The target is MLP-like protein 328 (MLP328) from Arabidopsis thaliana: MATSGTYVTEVPLKGSAEKHYKRWRSENHLFPDAIGHHIQGVTIHDGEWDSHGAIKIWNYTCDGKPEVFKERREIDDENMAVTFRGLEGHVMEQLKVYDVIFQFIQKSPDDIICKITMIWEKQNDDMPEPSNYMKFVKSLAADMDDHVLKA

Our starting binder is a nanobody, numbered sequentially along its chain: AVQLQASGGGFVQPGGSLRLSCAASGFTFDEYAMGWFRQAPGKEREFVSAISWSGDTTYYADSVKGRFTISRDNSKNTVYLQMNSLRAEDTATYYCAADEWLHSGLYDQYEYWGQGTQVTVSS

Predicted starting complex, target first:
Amino acid sequence: MATSGTYVTEVPLKGSAEKHYKRWRSENHLFPDAIGHHIQGVTIHDGEWDSHGAIKIWNYTCDGKPEVFKERREIDDENMAVTFRGLEGHVMEQLKVYDVIFQFIQKSPDDIICKITMIWEKQNDDMPEPSNYMKFVKSLAADMDDHVLKA
Amino acid sequence: AVQLQASGGGFVQPGGSLRLSCAASGFTFDEYAMGWFRQAPGKEREFVSAISWSGDTTYYADSVKGRFTISRDNSKNTVYLQMNSLRAEDTATYYCAADEWLHSGLYDQYEYWGQGTQVTVSS
């Protein structure tokens, strides 16, 4: 059984890759109003909303369980990709590495793909693979879709 | 029940071409990543190629890069492996596999596996 790995999936979205990217890159304060059943809060621990290297704390519900997650983000404007590098939180009790990359790719004038890459390593062999967290982040991207187009 | 039916194998001379097909049923094909693996007698199963559900992301083992092409047709629930410039070392049983996520590298713990199809490249 693998103790580390990389998951990749793709979420079809509508509209502008740049607007979707901006939401994930710079506008996380809008997440609770848009998808509050998933994300109840986002706060800045260090930096600004739009800063490379900013540290943010997320309060969210995954599988009906409230959790907290602290991440440092890396911004790649050239590829319209933002990486959330896991620092602390409920997920870090199970994983020693938990990095999630969201990349937004324009496929046609109104069709985009959000490519989600999750890089992970278990704390130990007894921990489960993070398939639940992959399902969760996939649902965030899918459910945010309608709120970017309207915003 | 889930079925992955690989076909298209056979005997071919070095430098020849074959196209493998893997027909899938029993799951939502357009939500699954697909992979091709191979195993020669006395050797461990090795990764050949993989493709995301949309077809937009592909991976290849270094040993087949430039010679093999993975593709899929979601309307036919089928994944393909076009094998060109075949060599004796490509002789193996080729297996298709399916998993919820595309896995990079040599990861071979796929959820569903097919029976395989024999490819023999004889010099």

Every structure and binding outcome here comes from computation, and nothing has been measured.

Our first mutant, Trp101→Arg in the binder's CDR3 loop, is far inferior to the starting design by the score. The tryptophan lies against the target's strand residues Tyr7 and Thr9 and its helix residues Met134, Lys135 and Lys138. With arginine, the binder cannot be placed reliably, which suggests that a flexible, charged side chain is no substitute for that broad ring. The start remains our reference, the best design so far and the one we mutate next.

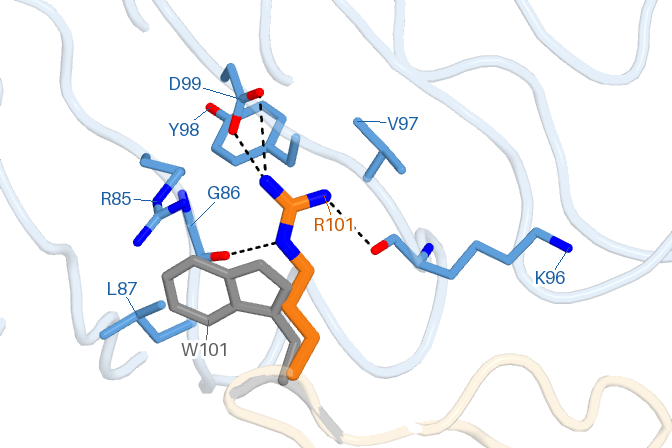
Trp101→Arg, with the old binder overlaid on the new pose, the old side chain gray, the new one orange, and target residues including Arg85, Leu87 and Tyr98 blue. Each close-up shows one of several predicted models, with close polar atoms joined by dashes; the text follows the consensus of the predictions, so the two can differ.

Further along CDR3 we try Ser104→Leu, and predicted affinity is higher. Serine only grazes the target's Thr6. Leucine rests against both Thr6 and Val8, and its backbone hydrogen-bonds to that of Thr6. The binder's Gln109 also gains a hydrogen bond to the target's Glu129. A nonpolar side chain probably helps seat the loop along this strand, and the mutant becomes the reference.

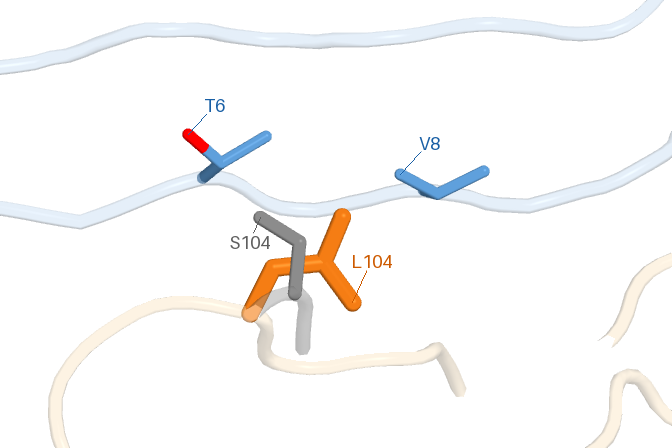
Ser104→Leu beside the target's Thr6 and Val8.

At the same position, Leu104→Tyr is predicted to be harmful. Tyrosine keeps no lasting contact with the target, giving up both the packing and the backbone bond. Other contacts shift too: the binder's Asp56 loses its salt bridge to target Lys107, while its Glu100 gains one to target Lys135. The ring may fit poorly here, so we keep leucine.

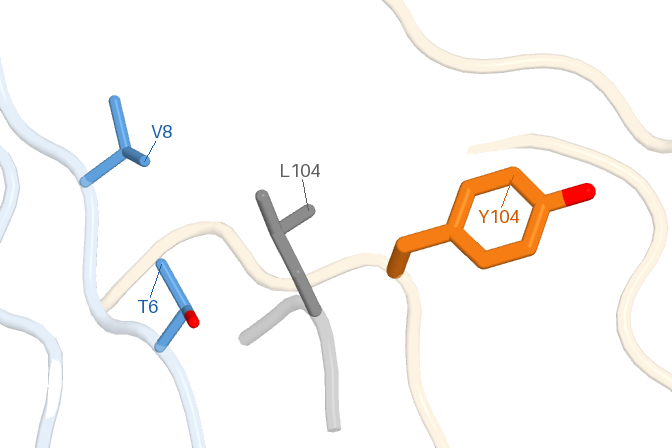
Leu104→Tyr with target residues Thr6 and Val8.

Over in CDR2, Ser54→Tyr lowers predicted affinity. Serine hydrogen-bonds to the target's Glu10. Tyrosine bonds to Glu10 through its backbone and leans on the target's Lys107 and Ile113, while the binder's Trp101 loses touch with target Lys138. The added packing apparently does not repay what is disturbed, and serine stays.

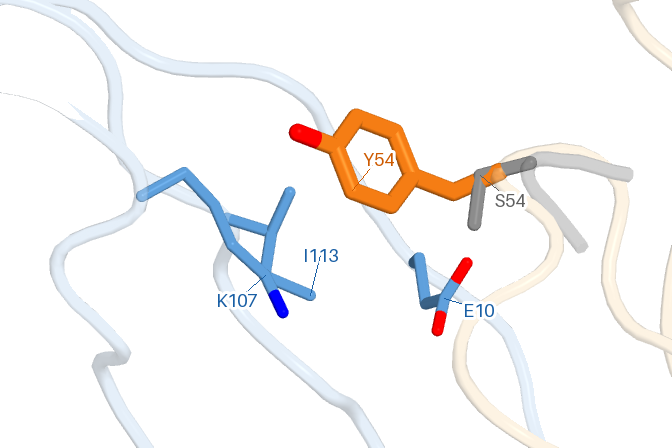
Ser54→Tyr among the target's Glu10, Lys107 and Ile113.

Back in CDR3, Leu102→Ile gives a mutant that is far superior by the score. Both isomers sit against the target's Val8 and share a backbone hydrogen bond with it, and the binder's Leu104 actually loses its Val8 contact. So the contacts do not explain the gain. One possibility is that isoleucine, branched close to the backbone, favors the extended shape needed to pair with a strand. Ile102 joins the reference.

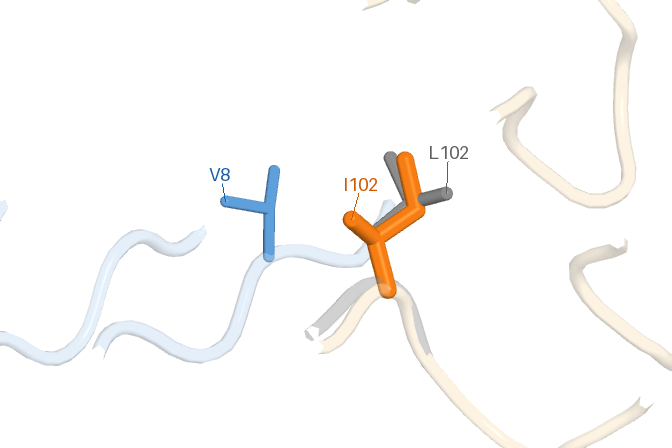
Leu102→Ile next to the target's Val8.

With Ser52→Tyr, in CDR2, predicted affinity is much lower. This serine hydrogen-bonds to the target's Glu10, as do the binder's Ser54 and Thr57. The mutant has no dependable binding pose, so we cannot read its contacts, but a bulky ring plausibly crowds this cluster of small hydroxyl groups. We retain Ser52.

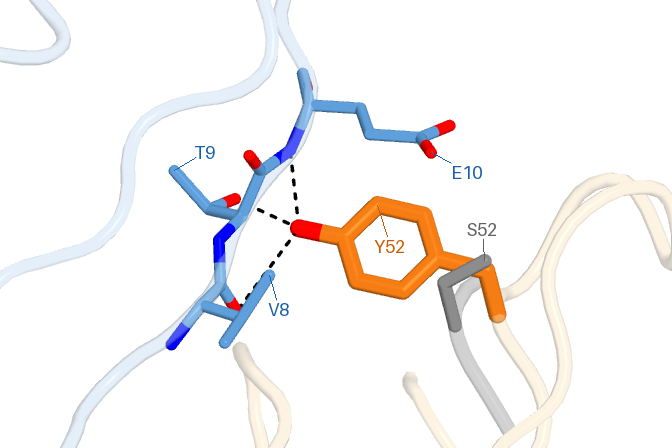
Ser52→Tyr with the target's Val8, Thr9 and Glu10.

Next, Glu100→Asp in CDR3 is inferior by the score. Glutamate brushes the target's Thr9 and Lys135, whereas the shorter aspartate brushes Thr9 and Lys138. Meanwhile the binder's Asp108 comes near the target's Glu129, another negative charge. These small shifts offer no clear explanation, and glutamate remains.

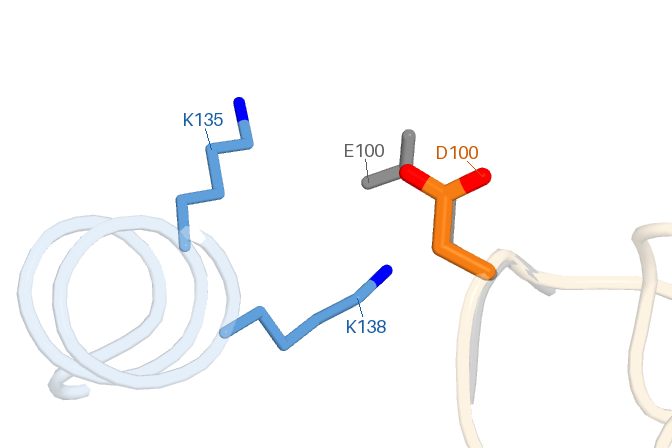
Glu100→Asp alongside the target's Lys135 and Lys138.

In the same loop, Leu106→Gly is predicted to be harmless, with no real gain either. Leucine only skims the target's Ser4, and glycine makes similarly faint contact with Ala2, Ser4 and Glu129. The binder's Asp108 and Gln109 pick up contacts with target Met1. The leucine side chain seems to contribute little, and the reference is unchanged.

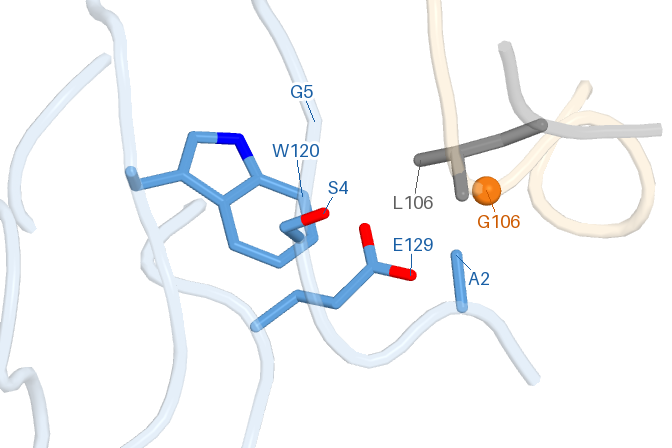
Leu106→Gly with target residues including Ala2, Ser4 and Glu129.

Now take Leu106→Ser, which is predicted to be helpful. Where leucine hardly reaches the target, serine nestles against its Trp120 and hydrogen-bonds to its Glu129. Since simply removing the side chain makes no difference, the hydroxyl is the likely benefit. It comes even though the binder's Asp108 again approaches Glu129. We carry Ser106 forward.

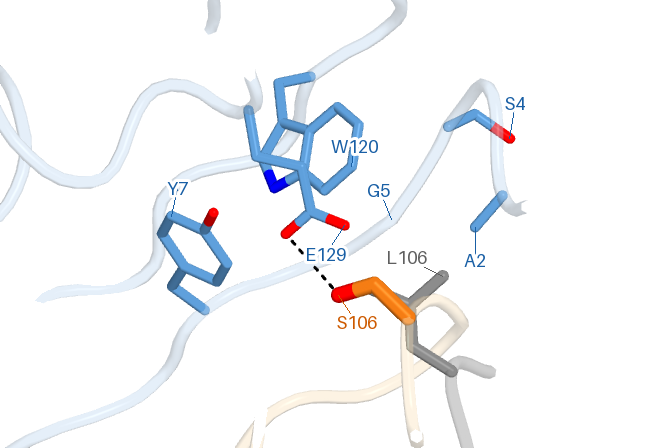
Leu106→Ser with target residues including Ser4, Trp120 and Glu129.

The mutation His103→Lys, also in CDR3, leaves predicted affinity about the same. Either side chain lies against the target's Tyr7, while the binder's Gln109 trades contact with target Glu129 for Met1. Positive charge alone appears to buy nothing here, so the reference keeps histidine.

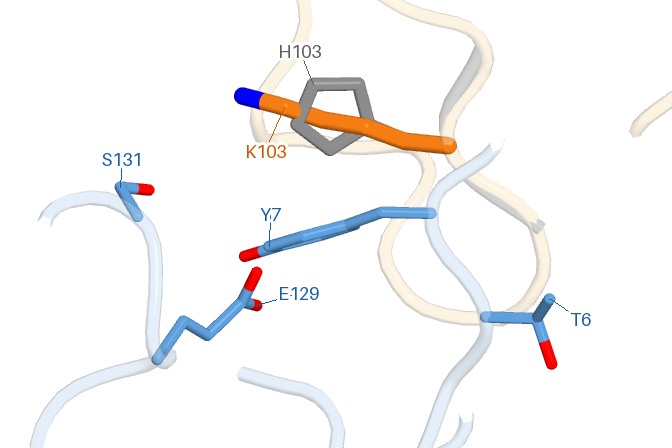
His103→Lys amid the target's Thr6, Tyr7, Glu129 and Ser131.

We return to Leu104→Tyr, now with Ile102 and Ser106 in place, and it is predicted to be very harmful. This time the backbone bond to the target's Thr6 survives, but the packing against that residue does not. Both tyrosine mutants lack this packing, and the original serine scarcely reaches Thr6, suggesting that leucine's fit matters beyond the backbone bond. Leucine stays.

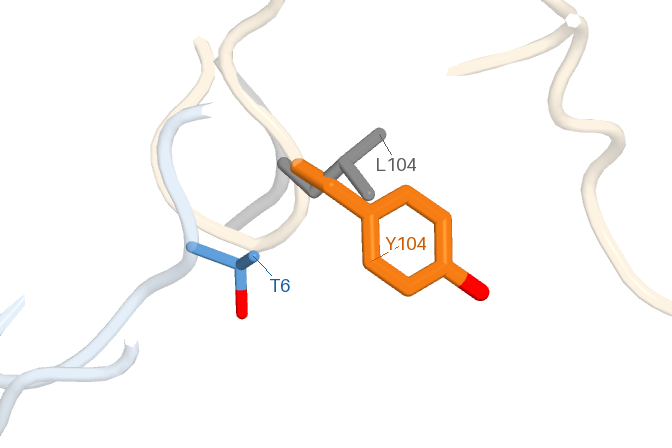
Leu104→Tyr beside the target's Thr6.

For His103→Arg, predicted affinity is higher. Arginine preserves the contact with the target's Tyr7 and adds a salt bridge to its Glu129. Lysine carries the same charge but forms no such bridge, so the difference probably lies in arginine's longer reach and its flat tip, rich in hydrogen-bond donors. This mutant is our new reference.

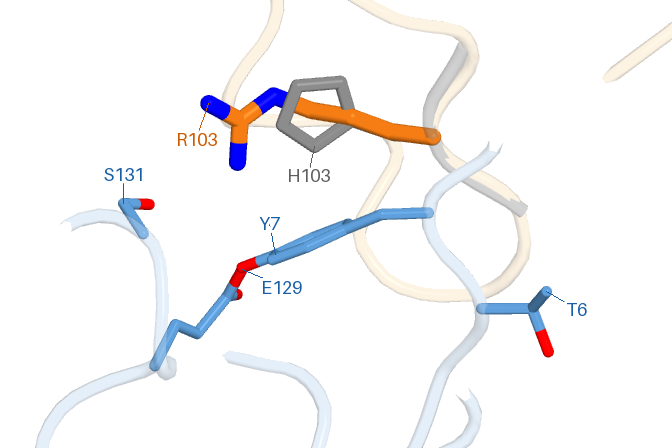
His103→Arg with the target's Thr6, Tyr7, Glu129 and Ser131.

In CDR2, Tyr59→Val is roughly level with the reference by the score. Tyrosine rests on the target's Val8, whereas the smaller valine has no consistent partner. Elsewhere, the binder's Trp53 and Arg103 gain hydrogen bonds to target Glu10 and Ser131, respectively, and its Asp56 moves away from the like charge of Glu10. These changes may offset the loss, or the ring may matter little. We keep Tyr59.

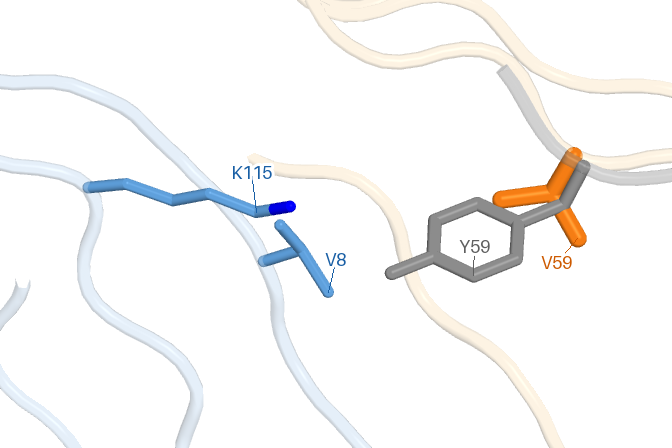
Tyr59→Val with the target's Val8 and Lys115.

Ser106→Ile, in CDR3, is predicted to be harmful. Isoleucine still touches the target's Trp120 but cannot offer Glu129 a hydroxyl. A new backbone hydrogen bond from the binder's Thr57 to target Glu10 does not make up the difference, nor does the retreat of the binder's Asp108 from Glu129. This supports the idea that serine's hydrogen bond is what counts, and serine stays.

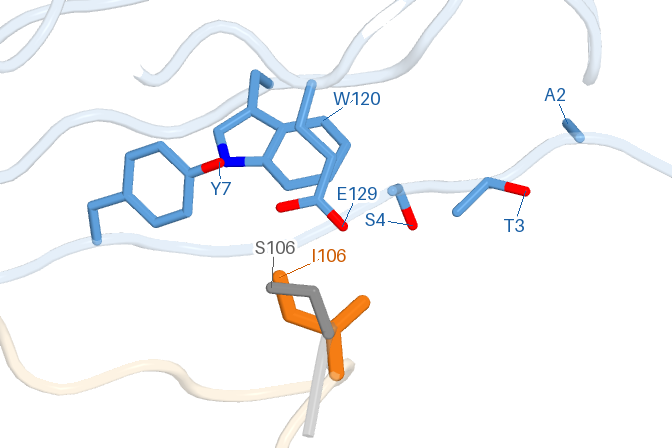
Ser106→Ile among target residues including Tyr7, Trp120 and Glu129.

The best design overall therefore carries Leu102→Ile, His103→Arg, Ser104→Leu and Leu106→Ser. It is far superior to the start by the score, and its interface is predicted with confidence.

Here is its sequence: AVQLQASGGGFVQPGGSLRLSCAASGFTFDEYAMGWFRQAPGKEREFVSAISWSGDTTYYADSVKGRFTISRDNSKNTVYLQMNSLRAEDTATYYCAADEWIRLGSYDQYEYWGQGTQVTVSS

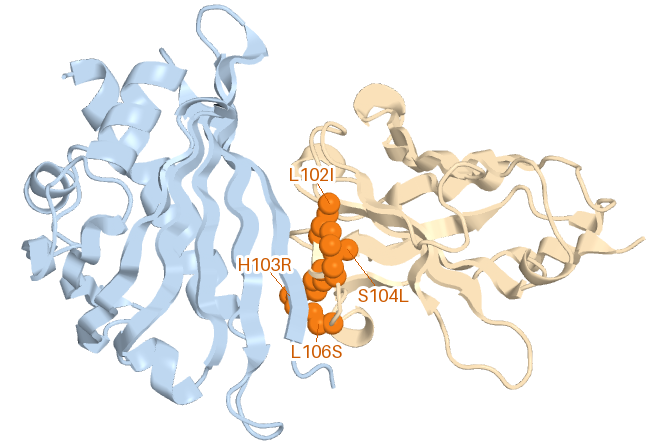
The whole final complex, with the target pale blue, the binder pale orange and side chains that differ from the start as orange spheres.

So what does MLP328 want from a binder? The predictions favor a CDR3 that pairs with the target's strand, backbone to backbone, with branched aliphatic side chains on it: Ile102 at target Val8 and Leu104 at target Thr6. Beside them, they favor the broad ring of Trp101 spanning strand and helix. The target's Glu129 is best served by a salt bridge from Arg103 and a hydrogen bond from Ser106, which also rest on target Tyr7 and Trp120, respectively. In CDR2, they favor the small hydroxyl side chains of Ser52, Ser54 and Thr57 around target Glu10. The binder's Trp53 adds packing and its Asp56 a salt bridge, though neither is varied here.

The same predictions argue against arginine at binder position 101, tyrosine at 52, 54 or 104, a shorter acid at 100, and trading the hydroxyl at 106 for a purely nonpolar side chain.